# Mutational analysis of a nanobody against a Pontibacter cupredoxin domain-containing protein

Target, the cupredoxin domain-containing protein: MKNTLLLLCCLTLLNGLLPSFGSSSLGSHRVEIVQMRFQPAELSVKKGDTVVFVNKDVVTHNVTEESGKSWKSPALASGESWIVVVSRTSDYYCSFHPMMKGKILIE

Starting nanobody (VHH), numbered sequentially rather than by an antibody scheme: QVQLQESGGGLVQAGGSLRLSCAASGSLGDKTFWTWYRQAPGKQREWVATMDPRNVTLYASSVEGRFTLSRDNAKNTVYLQMNSLKPEDTAVYYCNLQQGNTKYWGQGTQVTVSS

Structure prediction before any mutation:
């Protein structure tokens, strides 16, 4: 009765507010490593956002920031992930497969 | 040194819910990332969800909308609320902490979803 009416109102309000959660200033982003590529290969984020690299390939990869040596993941076996907080525009690559390249752009 | 203990696994029917907990012992830094992984028999380990130090969450597409990650800082514990469970959610669930390049792993907790 009261709870049922409140539940219906919450569902409609929540549905209307779900896009608002997507406008949060804090962000977390996923980059998948699949078929010897970073997907997306180019990612735009805000300073201080989190990027989660997820290895979906069957072979081992890593993520190595190119110019500053500011971050380098350990080896990531299939299914493993590695997380970094990004503070600057970064070119990166897999040090096991140097042709695999990606870029994180700070907006 | 950080040690992790998962709990809350069990057997549940499809459509049911479970809440997993991961409690950390030891001192946590302020740049600690909490991650849940899962691994079904004969399958690759799968990333499930991550919470960053600012409590921003990210989920795998296979669980988004059904699983919710939350944290109790006073208890150094994260929770994975799993709703609308499906047989394909059956796996051992592992808690992980990342601090820089150091990862800490729990022992895992079994979740079995019967049809």

The site lay mainly on target strands spanning S28–R30, G48–V54 and G79–V85, with adjoining loops. It combined hydrophobic side chains (V52, W82, I83, V85) with polar groups and accessible backbone. The binder met it with its three CDRs and part of its framework.

All structures and binding outcomes were computed, and none was measured. Each variant was built on and compared with the baseline, the best design up to that point.

## R54I

R54I was predicted to make the nanobody bind much worse. In CDR2, R54 had packed against target L26 and hydrogen-bonded to the backbone of target G48. Isoleucine cannot make that side-chain bond, which may explain the loss, although the variant could not be placed reliably.

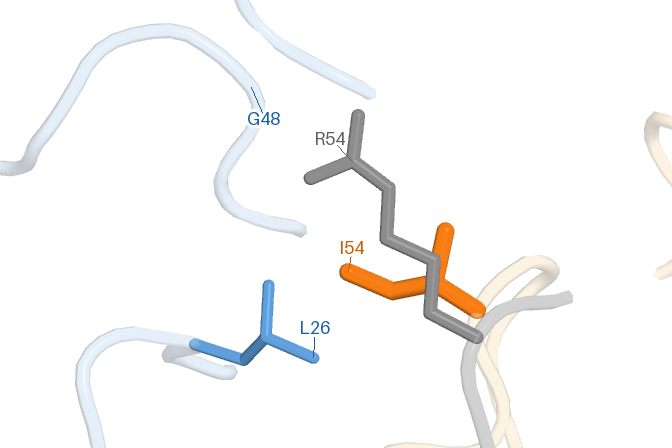
R54I overlaid on the earlier pose near target L26 and G48, with the old side chain gray, the new one orange and target residues blue. Each close-up shows one of several predicted models, with close polar atoms joined by dashes; only those that persist from model to model count as bonds in the text.

## R54L

Against the same baseline, R54L sharply lowered predicted affinity. Again the binding geometry was uncertain. The similar results for two aliphatic residues suggested that hydrophobicity beside target L26 could not replace arginine's reach and polar tip.

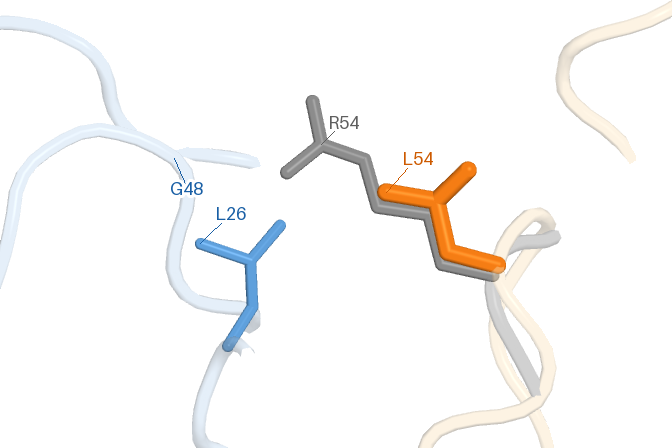
R54L with target L26 and G48.

## L58W/Q98N/K103Q

L58W/Q98N/K103Q greatly weakened the modelled association and gave no dependable pose. In CDR2, L58 had rested on target S28, H29, R30 and V52. In CDR3, Q98 had packed against target W82 and I83 and bonded to the I83 backbone, while K103 bonded to the target S81 backbone. Added bulk at 58, shorter reach at 98 or lost charge at 103 could each have contributed.

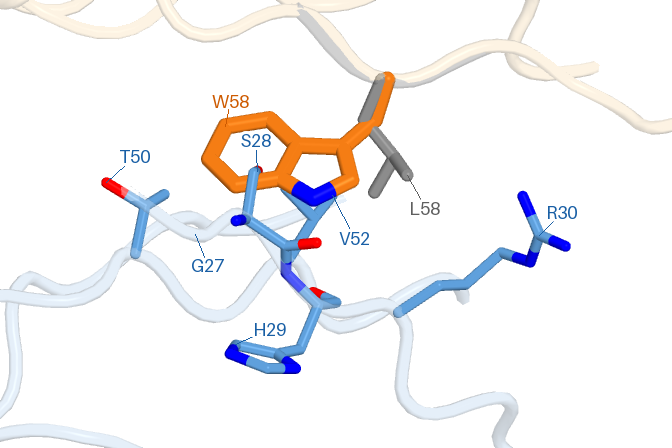
L58W overlaid on the earlier pose, with target G27, S28, H29, R30, T50 and V52.

## K103Y

Predicted affinity for the K103Y variant stayed about the same. Tyrosine kept the hydrogen bond to the target S81 backbone and added packing on W82, while binder R54 gained a bond to target T50. The position evidently tolerated an uncharged aromatic residue, but the mutation was not retained.

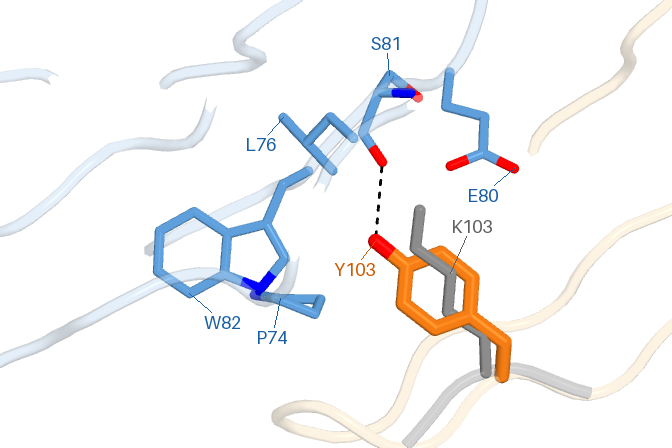
K103Y with target P74, L76, E80, S81 and W82.

## T35V

T35V made the nanobody bind better in the prediction and entered the baseline. This CDR1 residue only grazed target S81 and I83, both before and after. Replacing a hydroxyl with a methyl may have suited the environment near I83, but the contacts did not explain the gain. Indeed, binder F33 lost its packing on target V85, and binder D52 its hydrogen bond to target T50.

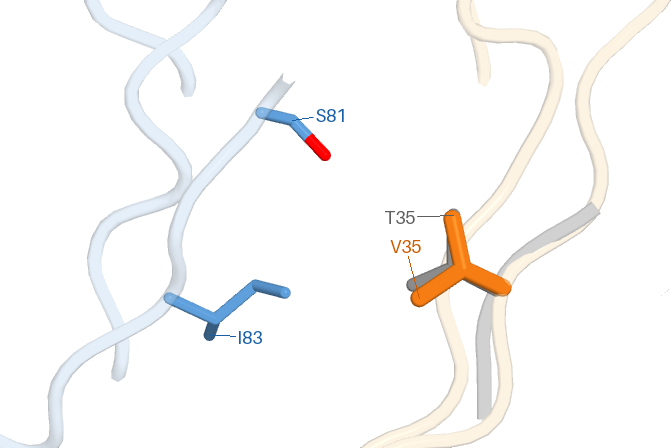
T35V with target S81 and I83.

## P53F

With the T35V design as the baseline, P53F greatly raised predicted affinity and was carried forward. Proline at this CDR2 position had made no persistent contact, whereas phenylalanine packed against target V85. Binder F33 also regained V85, and binder D52 and R54 both hydrogen-bonded to target T50, although D52 no longer packed against it. Covering the hydrophobic valine plausibly helped, and removing proline may have let the loop settle differently.

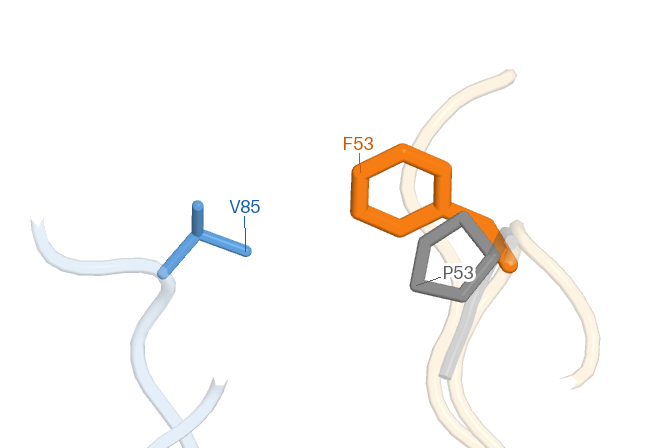
P53F with target V85.

## T32V

Relative to the new baseline, T32V left the modelled association essentially unaltered and was not kept. Neither residue at this CDR1 position contacted the target consistently, so the added hydrophobicity apparently had no partner.

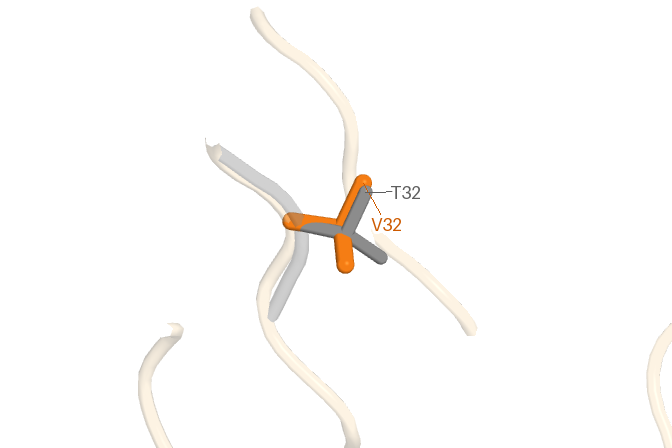
T32V, with no target residue close enough to be drawn.

## K31I

Predicted affinity for the K31I variant remained near baseline. Neither lysine nor isoleucine at this CDR1 position made lasting contact with the target, consistent with the charge being dispensable. The baseline was unchanged.

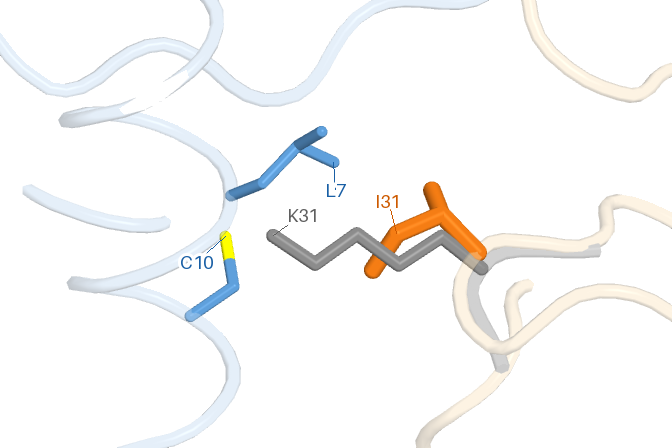
K31I with the old binder overlaid on the new pose, showing target L7 and C10.

## F33Y/G100Y/N101I

F33Y/G100Y/N101I made no clear difference to predicted binding and was not adopted. In CDR1, Y33 packed on target I83 and V85 as phenylalanine had. In CDR3, N101 had hydrogen-bonded to target W82 and the K72 backbone and packed on P74, whereas I101 only packed against S73 and P74. Y100 took over the bond to K72, kept glycine's backbone bond to W82 and added packing on that tryptophan. Gains and losses may have cancelled.

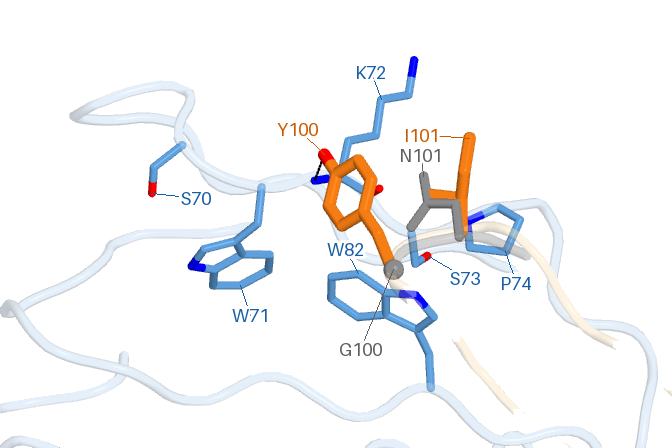
N101I and G100Y with target S70, W71, K72, S73, P74 and W82.

## F33Y/R54L/Y59W

F33Y/R54L/Y59W lowered predicted affinity far below baseline, with no reliable placement on the target. Binder F33 had covered target I83 and V85, and the backbone of Y59, in CDR2, had bonded to target R30. Binder R54 by now packed on target L26 and V85 and bonded to T50 and the G48 backbone. Given its earlier effect alone, R54L was a likely contributor, though the other mutations could not be excluded.

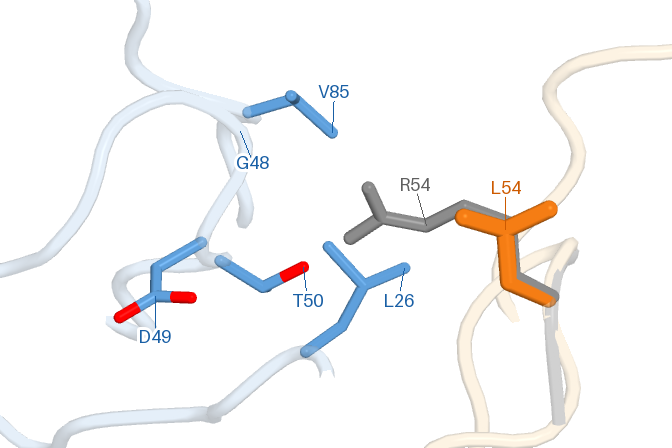
R54L overlaid on the earlier pose, with target L26, G48, D49, T50 and V85.

## F33W

Relative to the baseline, F33W strongly weakened the predicted association. Tryptophan still packed on target I83 and V85, but framework residue Y37 lost its packing against target E80. The larger ring may have shifted the binder, although this small change in contacts hardly explained so large a loss.

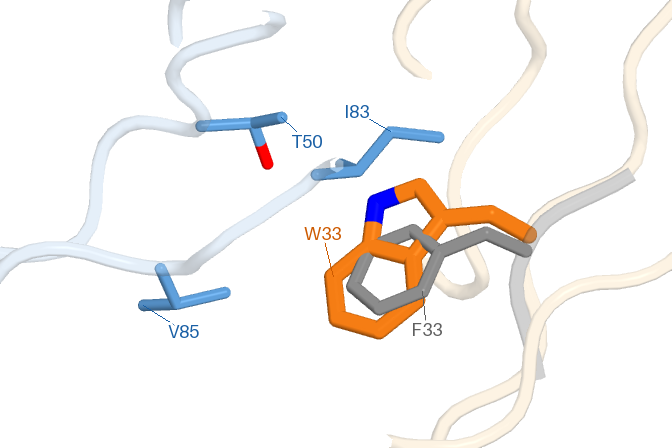
F33W with target T50, I83 and V85.

## D52G/L58F/Y59D

Predicted affinity for the D52G/L58F/Y59D variant fell steeply, and its pose was uncertain. Within CDR2, glycine removed the side chain that had bonded to target T50, phenylalanine enlarged the residue lying on target S28–R30 and V52, and aspartate replaced the residue whose backbone bonded to R30. Both variants with an aromatic residue at 58 fared poorly, but neither isolated that change.

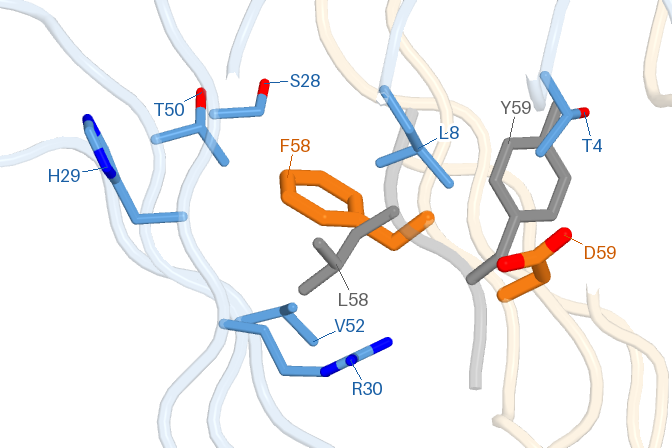
L58F and Y59D with target T4, L8, S28, H29, R30, T50 and V52.

## F33L

F33L was predicted to make the nanobody bind far worse. Leucine kept the packing on target I83 but no longer reached V85. Binder R54 exchanged its bond to target T50 for one to the G27 backbone and a salt bridge with D49, while binder D52 gained packing on target T50. These new contacts evidently did not compensate, and the cause of the loss remained uncertain.

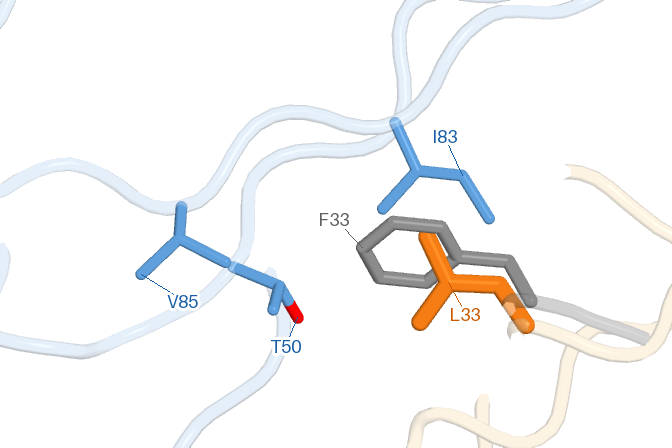
F33L with target T50, I83 and V85.

## K31I/F33G/N55G

K31I/F33G/N55G raised predicted affinity above baseline, and all three mutations were retained. Positions 31 and 55, the latter in CDR2, had no persistent target contact before or after. G33 gave up phenylalanine's packing on target I83 and V85 and only brushed I83.

The surrounding interface rearranged. Binder T32 now packed on target I83, the binder T57 backbone bonded to target S28, and binder K103 formed a salt bridge with target E80. Binder F53, V56 and N101 lost their contacts with target V85, G27 and the K72 backbone, respectively.

The glycines may have let the loops reseat in a way that leucine or tryptophan at 33 did not. K31I had been neutral alone, but no single mutation could be credited.

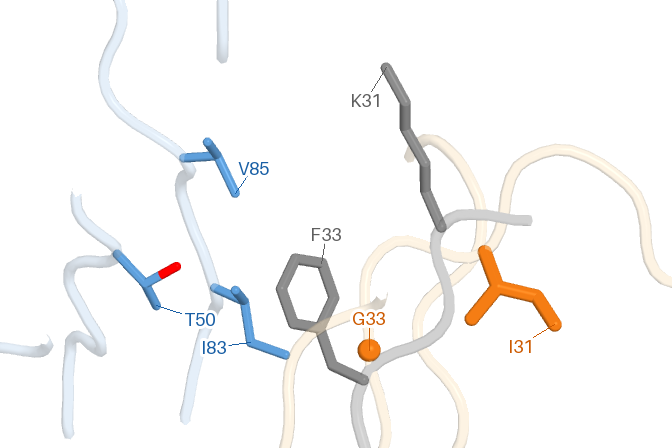
F33G and K31I with target T50, I83 and V85.

## T57L

Relative to this baseline, T57L did not appreciably alter the modelled association and was not kept. This CDR2 residue bonded to target S28 through its backbone, which leucine did equally well, so the side chain appeared to matter little.

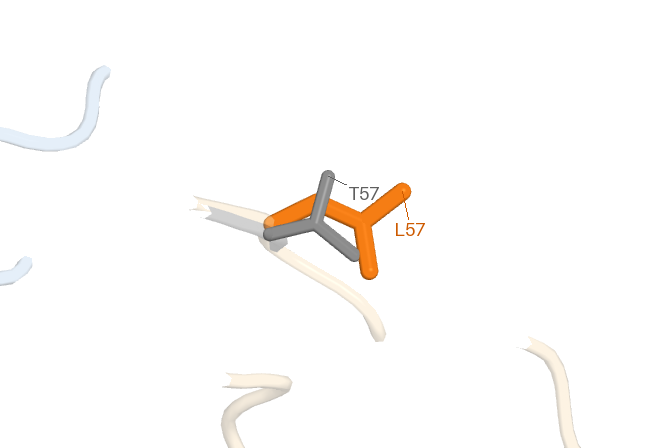
T57L, with no target residue near enough to be shown.

## T50V

Predicted affinity for the T50V variant went down, and threonine was retained. Valine at this CDR2 position still packed against target V52 and I83, but binder Y37 lost its packing on target S81. Despite the hydrophobic neighbors, the hydroxyl may have helped organize this face of the binder, although the contacts did not establish that.

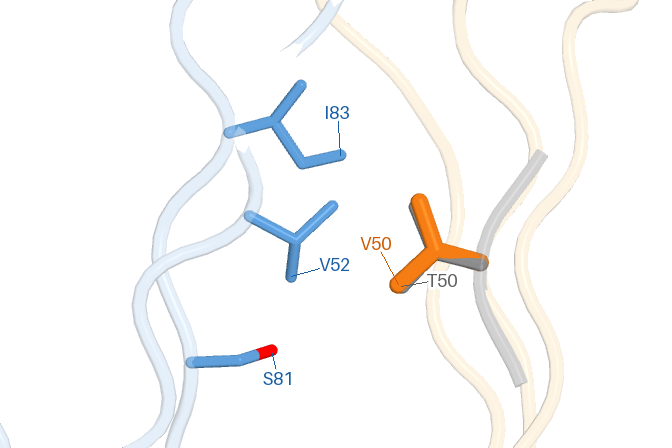
Binder T50V with target V52, S81 and I83.

## Final design

The best design carried K31I/F33G/T35V/P53F/N55G. It was predicted to bind far better than the starting nanobody, with a confidently modelled interface.

Final sequence: QVQLQESGGGLVQAGGSLRLSCAASGSLGDITGWVWYRQAPGKQREWVATMDFRGVTLYASSVEGRFTLSRDNAKNTVYLQMNSLKPEDTAVYYCNLQQGNTKYWGQGTQVTVSS

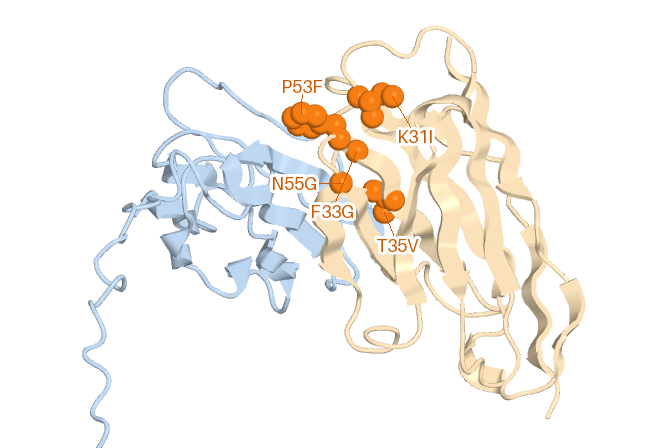
The final complex, with the target pale blue, the binder pale orange and side chains that differ from the start as orange spheres.

## What the predictions favor at this site

The predictions favored hydrophobic packing framed by hydrogen bonds, many involving backbone. Binder W47, T50 and L58 covered target V52, while binder T32, T50 and Q98 met I83. Binder Y37, Q44, R45 and K103 supplied polar partners for target S78, E80 and S81, and the backbones of binder 57 and 59 bonded to target S28 and R30. Several of these positions, notably the framework contacts, were never varied.

The clearest preference was for arginine at binder 54, which combined packing on target L26 and V85 with bonds to G48 and T50. Valine was favored at binder 35 but threonine at 50, so the same substitution had opposite effects depending on location. Phenylalanine was favored over proline at 53, although its V85 contact did not persist. Glycines at 33 and 55 were supported only together, alongside I31. Binder positions 31, 32, 57 and 103 tolerated the single mutations tried.

The predictions argued against aliphatic residues at 54, leucine or tryptophan at 33 and valine at 50. Aromatic residues at 58 were also suspect, though tested only in combination.